Client: The target is the ribosomal protein S18 acetylase RimI-like enzyme from Tepidiforma.

Target sequence: MPSGFVIRPAMPAEEADLYAIHRAAMEAYVTQTWGPWDDAWQQDRFAGSWPDLRLAIEVDGELAGFLDLDEQGPSVDIATLEIAPRWQRQGIGSAIIRAVQARAAELGRPVTLQVLKVNPARSLYERLGFLQVGETDTHYQMAWHARG

Starting minibinder: MTREEIVAIFAREAKRAGRQHGVYLLDEDVPPFFEMFLHRRAGDEEGAQRVVEALDDDQKKLWNRFGEELLEMIGQSFVAALEEELAR

Structure prediction before any mutation:
């Protein structure tokens, strides 16, 4: 685990930096699935929608990513987990997902997510015990349940 | 369960599905998506098409690019969430 790893509420002043991470994490996959990224449109939509539970991920004082959770439904849903390319493949995603799993276990709820079929993150979720529970034309739908 | 609670569940599921598509839905997108969902569940494709035709230009960009797949995802997760709430 990297030194200085912190999860905290995201601040509105960080919007532009978070959007840059979002574009870097998703542009290629979105382009493969639906065609070219319309940056002005995407940025306006990102700015116009701030989820109830958005957490910033910091590593060594630098913004490394963010996590959007939705806990209002029957599961703890990972709506977004995006790590800046510079910080990828260092176990940060795994550490975040394990923390979400622990939180969900305490709530007695599963963890759910959807991942674009073209996004290789599916293999990480499988290694962490997520199973496919459905799919759409573009996404795998995955769930994790605590061992009882 | 009140109408407001049902719409809130739909809104939550709609915004989650948008984020998974790399797109963020605005609050004003929720009512037309919910209306389209209801029309399609009733087998009323003409009614759903009228909602699409009434969208503003920004909402039409959302619909034309993501809308069919997005509405299907929202509908599946909304029904599942509603069933869970009714089972309490």
């Amino acid at each position: 685990m990297p030194s200085g790893f912190v999860i905290r509420p995201a601040m509105p002043a960080e919007e532009a930096d978070l959007y840059a991470i979002h574009r870097a994490a998703m542009e290629a996959y979105v382009t493969q699935t639906w065609g070219p990224w319309d940056d002005a449109w995407q940025q306006d939509r990102f700015a116009g929608s701030w989820p109830d539970l958005r957490l910033a991920i910091e590593v060594d004082g630098e913004l490394a990513g963010f996590l959007d959770l939705d806990e209002q439904g029957p599961s703890v849903d990972i709506a977004t987990l995006e790590i800046a390319p510079r910080w990828q493949r260092q176990g940060i995603g795994s550490a975040i997902i394990r923390a979400v799993q622990a939180r969900a276990a305490e709530l007695g709820r599963p963890v759910t997510l959807q991942v674009l079929k073209v996004n290789p993150a599916r293999s990480l979720y499988e290694r962490l015990g997520f199973l496919q529970v459905g799919e759409t034309d573009t996404h795998y739908q995955m769930a994790w349940h605590a061992r009882g | 369960m009140t109408r407001e609670e049902i719409v809130a569940i739909f809104a939550r599921e709609a915004k989650r599905a948008g984020r998974q598509h790399g797109v963020y839905l605005l609050d004003e997108d929720v009512p037309p998506f919910f209306e389209m969902f209801l029309h399609r569940r009733a087998g009323d494709e003409e009614g759903a098409q009228r909602v699409v035709e009434a969208l503003d230009d920004d909402q039409k960009k959302l619909w034309n690019r993501f809308g069919e797949e997005l509405l299907e995802m929202i509908g599946q997760s909304f029904v599942a969430a509603l069933e869970e709430e009714l089972a309490r």

Consultant: All structures and binding outcomes here are predictions, with no experimental measurements behind them.

Client: What is your best estimate of whether the binder swaps D29Y and D58S strengthen, weaken or preserve binding?

Consultant: They weaken it greatly, by this prediction. Both aspartates form salt bridges with target R45, and D58 also hydrogen-bonds to target W41. The variant has no reliable pose. Losing the charge pairing probably matters, but this step cannot separate the swaps.

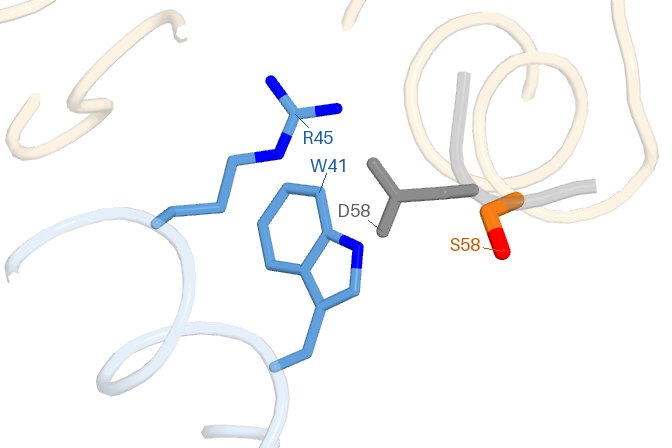
D58S overlaid on the earlier pose, with the old side chain gray, the new one orange, and target W41 and R45 blue. Only one of the repeated predictions is pictured each time, with dashes for its possible hydrogen bonds; the text goes by what most predictions agree on, which may be fewer bonds.

Client: Is binding impaired by L25H with E84M?

Consultant: Yes, predicted binding is impaired. The backbone of loop residue L25 hydrogen-bonds to target S49, while E84 in helix 4 rests against target P74. With no dependable pose afterward, the cause is unclear.

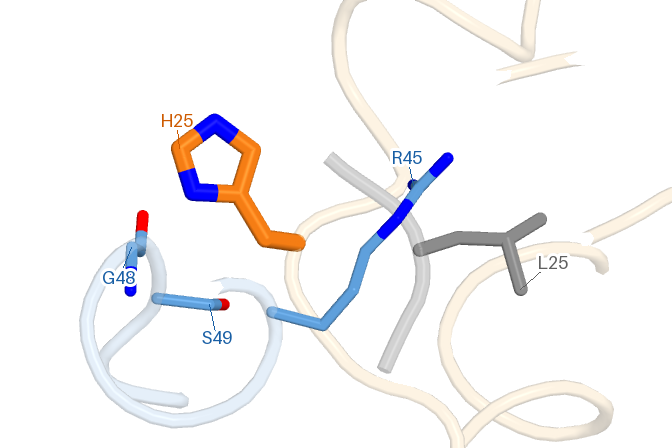
L25H with target R45, G48 and S49.

Client: Is binding preserved, improved or reduced following R19I and D58Y?

Consultant: Sharply reduced, in the prediction. R19 in helix 1 lies against target D68 and A79, and tyrosine cannot reproduce D58's salt bridge. No convincing pose emerges. Suspicion falls on losing D58 again, though R19I may contribute.

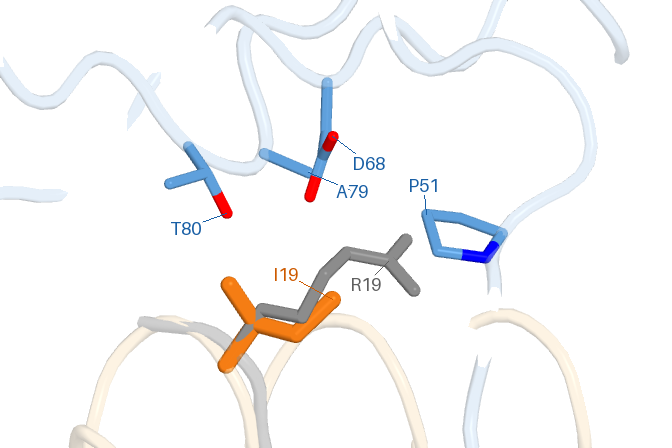
R19I with target P51, D68, A79 and T80.

Client: Explain briefly how L25V with K61R changes binding.

Consultant: It leaves predicted binding about as is. R61 in helix 4 stays against target W41 and adds a salt bridge to target D38, while V25 loses the backbone bond to target S49. These effects may cancel. The parent sequence, meaning the best so far, remains the starting design.

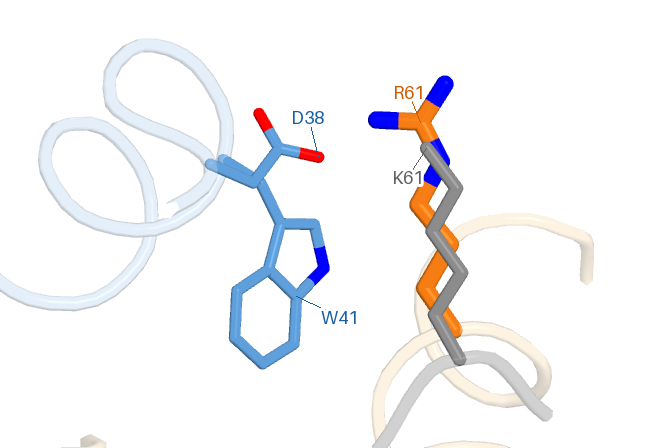
K61R with target D38 and W41.

Client: Is the Y24L variant likely to gain or lose affinity?

Consultant: It is predicted to lose affinity. This loop tyrosine nestles against target H22, R45, F46 and S49, with a backbone hydrogen bond to R45. Leucine may fit that surface poorly, although its pose is too uncertain to tell.

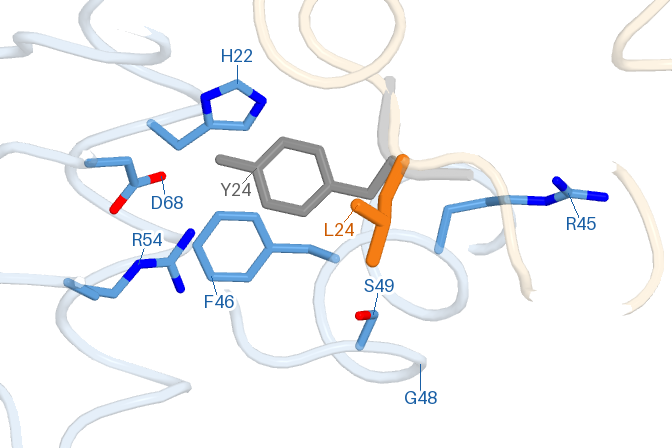
Y24L with target H22, R45, F46 and S49.

Client: Does the binder bind better with R12H and M73T?

Consultant: No, about the same, as modelled. In helix 1, H12 replaces a salt bridge to target D70 with a hydrogen bond. In helix 4, the shorter T73 largely gives up methionine's packing against target T136 and H139. Neither original side chain seems essential.

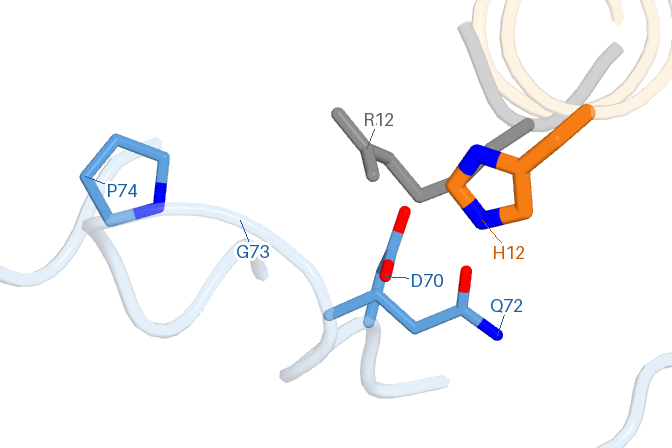
R12H with target D70 and Q72.

Client: Would you estimate that G22I with E69N strengthens, weakens or preserves binding?

Consultant: Weakens it severely, by this computed estimate. The backbone of loop residue G22 bonds to target H22, and E69 in helix 4 hydrogen-bonds along the target's T136–T138 loop. The variant cannot be placed confidently. Isoleucine might crowd the binder's loop, but either swap could be responsible.

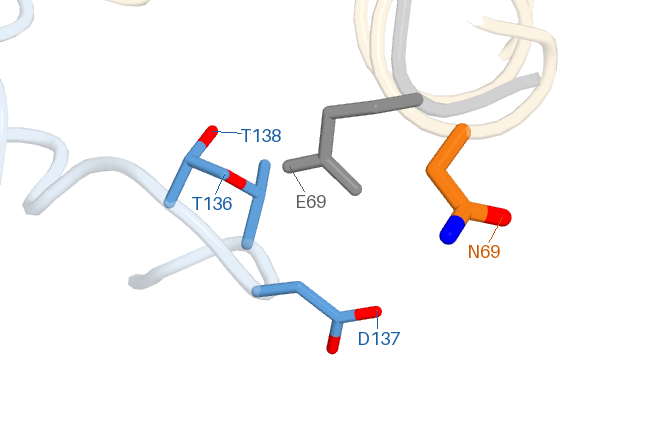
E69N overlaid on the earlier pose, with target T136, D137 and T138.

Client: Do H21D and D29W impair binding?

Consultant: Yes, heavily, according to the prediction. H21 in helix 1 sits against target W34 and H139, where a carboxylate may be costly to bury. Tryptophan also removes D29's charge from beside target R45. No trustworthy pose remains to distinguish these explanations.

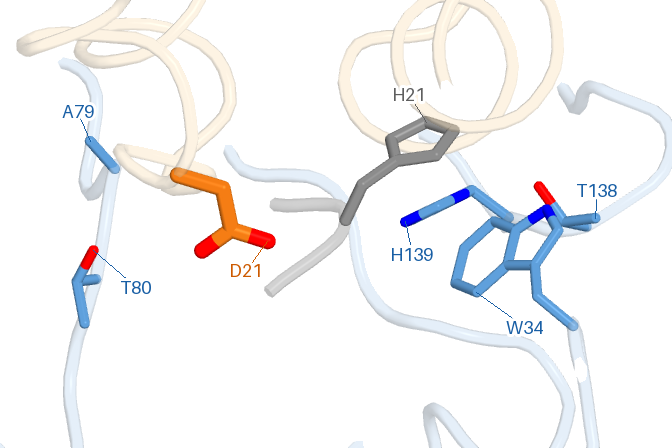
H21D overlaid on the earlier pose, with target W34 and H139.

Client: Following R65Q, is binding preserved, improved or reduced?

Consultant: Greatly improved, as predicted. From helix 4, arginine contacts target W34 and hydrogen-bonds to the backbone of target G35 and P36. Glutamine keeps all that and adds a bond to W34's backbone. A shorter, neutral amide, able to donate and accept hydrogen bonds, seems to suit this stretch. This becomes the parent sequence.

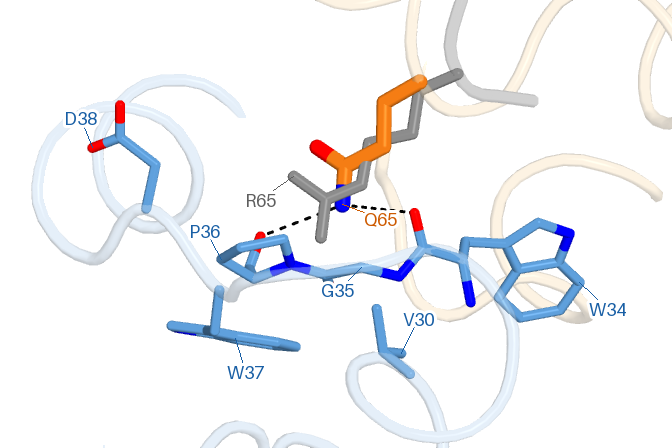
R65Q with target W34, G35 and P36.

Client: How do R16K and Y24Q change binding?

Consultant: They boost predicted binding. In helix 1, K16 shifts the salt bridge from target D77 to D70 and touches both, plus target A79. Q24 packs less widely than tyrosine but keeps the backbone bond to target R45, so the ring appears dispensable. Both swaps carry forward, their contributions unresolved.

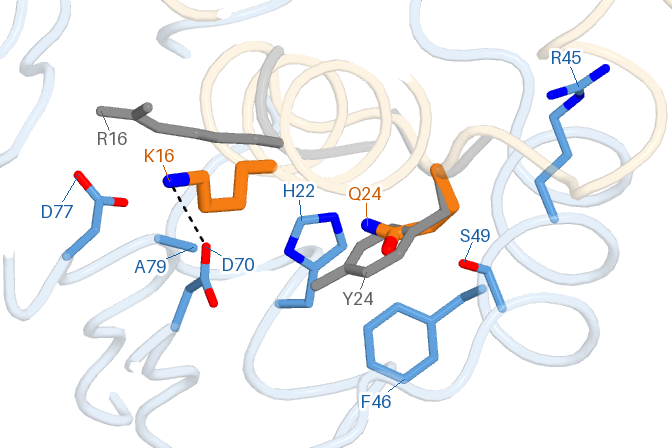
Y24Q and R16K with target R45, F46, D70 and D77.

Client: Assess whether K61Q with E84A is likely to gain or lose affinity.

Consultant: It is expected to gain affinity. Q61 stays against target W41 and hydrogen-bonds to target D38, where the parent sequence's lysine makes a salt bridge. A84 still touches target P74. These contacts don't readily explain the gain, but both swaps are kept.

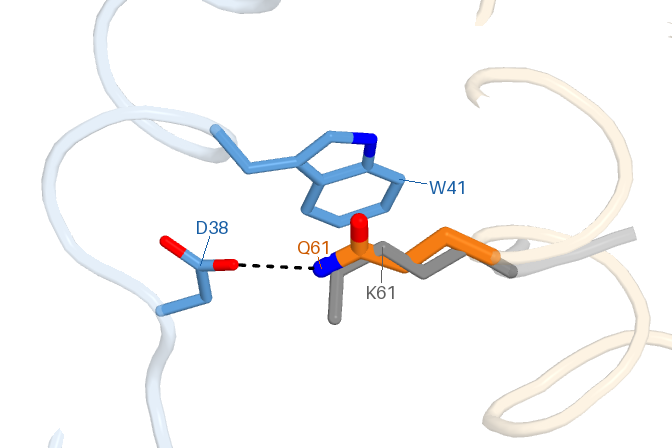
K61Q with target D38 and W41.

Client: Is binding better with Q24F and Q59R?

Consultant: No, it is predicted to be worse. F24 regains contact with target H22 and S49, but binder L25 loses its backbone bond to S49. In helix 4, Q59 only grazes target R45, whereas R59 brings a positive charge close to it. Repulsion may outweigh the added packing.

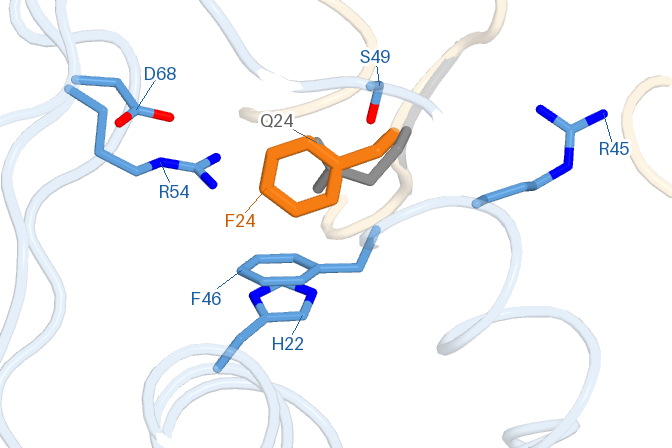
Q24F with target H22, R45, F46 and S49.

Client: What is your estimate for E69Y: stronger, weaker or preserved binding?

Consultant: Weaker, by this prediction. In the parent sequence, E69 hydrogen-bonds to target W34 and T138. Tyrosine still leans on W34 but makes none of those bonds, suggesting that polar contacts matter more here than bulk.

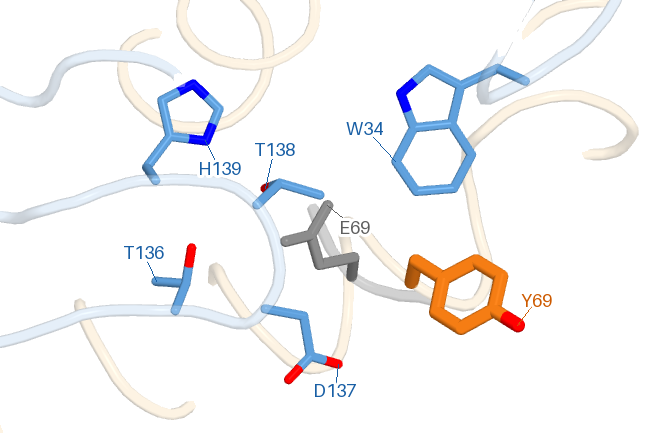
E69Y with target W34 and T138.

Client: Is binding impaired by Q24G, L26R and E69S together?

Consultant: Not at all; predicted binding is enhanced. G24 keeps the backbone bond to target R45 without a side chain. In the same loop, R26 trades leucine's packing on R45 for a salt bridge to target D44, despite R45's nearby charge. S69 still touches target W34 and hydrogen-bonds to target T138. All three enter the parent sequence, with none individually credited.

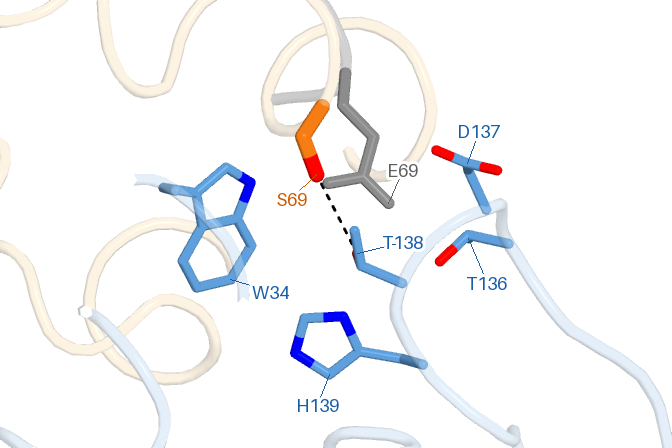
E69S with target W34 and T138.

Client: Is binding preserved, improved or reduced after D58T, F66I and E72V?

Consultant: Drastically reduced, as computed. All three lie in helix 4. T58 hydrogen-bonds to target W41 and R45 but loses the salt bridge. F66 spans target V30, W34 and W41, while isoleucine reaches only W34. V72 abandons glutamate's contacts with target T136 and D137. The losses may add up.

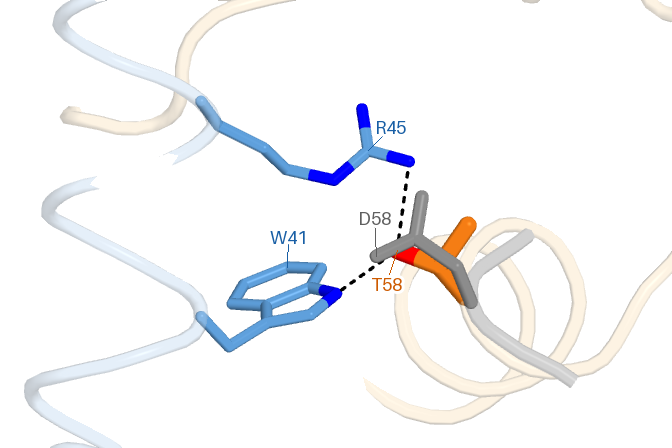
D58T with target W41 and R45.

Client: Briefly, how does G22S change binding?

Consultant: It leaves modelled binding essentially as is. Serine loses glycine's backbone bond to target H22 and merely brushes that residue and others nearby. A small side chain seems tolerated, but the parent sequence keeps glycine.

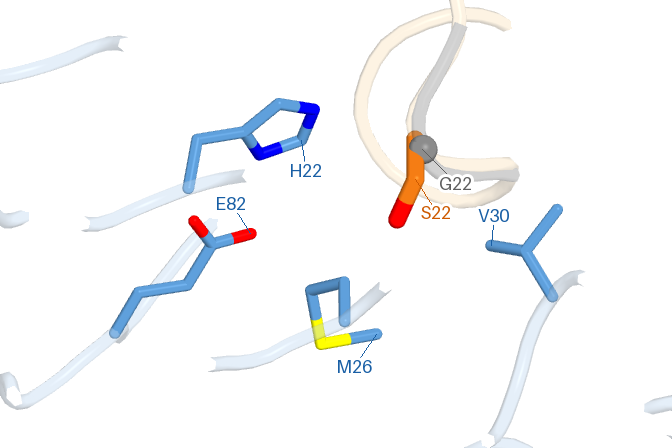
G22S with target H22, M26, V30 and E82.

Client: Would the K16R, Q20L and H21W variant likely gain or lose affinity?

Consultant: A loss is predicted. These swaps sit in helix 1. R16 pairs with target D70 but no longer D77. Q20's hydrogen bonds to target D77 and H139 give way to leucine packing on target W34. W21 loses histidine's place against target W34 and H139. Greater hydrophobicity apparently cannot replace that arrangement.

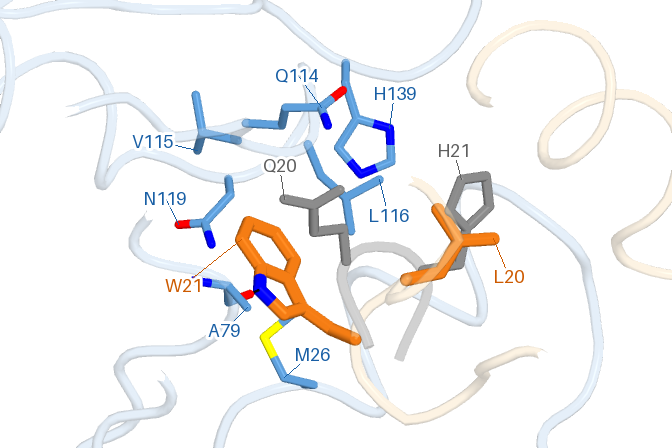
H21W and Q20L with target M26, A79, Q114 and H139.

Client: Does the binder do better with Q61K and M73Q?

Consultant: No, predicted binding is about the same. K61 restores a salt bridge to target D38 in place of a hydrogen bond, while Q73 keeps methionine's contact with target Q114 but loses target H139. Neither swap is kept from this step.

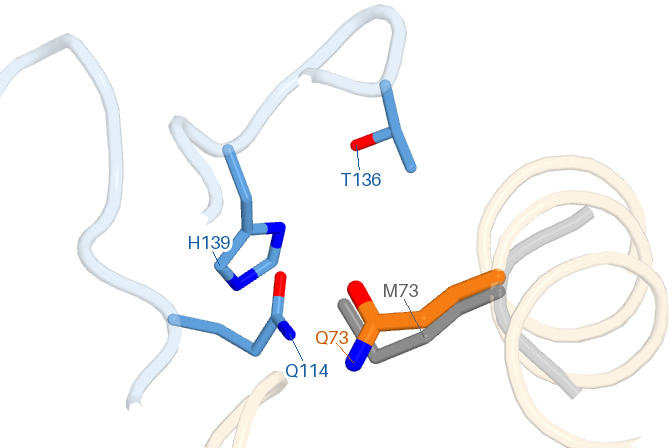
M73Q with target Q114, T136 and H139.

Client: Which design ranks best overall?

Consultant: The one carrying R16K, Y24G, L26R, K61Q, R65Q, E69S and E84A. It is predicted to bind far better than the start, with a confidently modelled interface.

Its sequence: MTREEIVAIFAREAKKAGRQHGVGLRDEDVPPFFEMFLHRRAGDEEGAQRVVEALDDDQKQLWNQFGESLLEMIGQSFVAALEAELAR

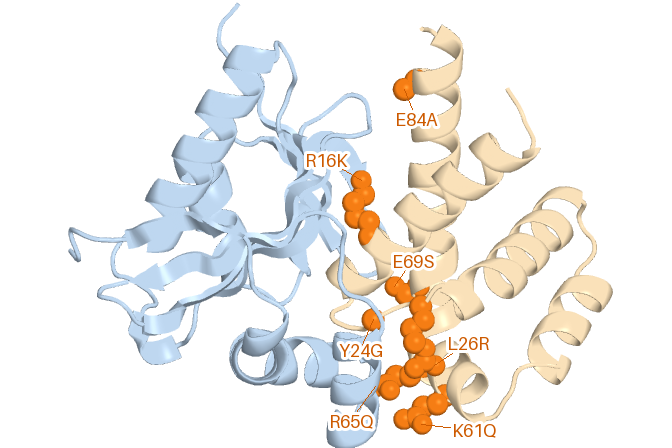
The final complex, with the target pale blue, the binder pale orange, and side chains differing from the start as orange spheres.

Client: What does this target want from a binder?

Consultant: Most clearly, the predictions favor glutamine at binder position 65, bonding to the target's W34–P36 backbone. Largely from combined swaps, they also favor aspartates at 29 and 58 facing target R45, F66 against target W34 and W41, and H21 against target W34 and H139. The target's acidic D70 and D77 appear suited to binder K16 and Q20, and target D44 to binder R26.

On the binder, position 69 seems to need a side chain that hydrogen-bonds to target T138, while 24 can work through its backbone alone and 61 accepts several long polar residues. The predictions disfavor leucine at 24 and tyrosine at 69. Less certainly, they discourage bulk at 22, positive charge at 59, hydrophobic replacements at 20 and 21, and removing the acidic partners of target R45.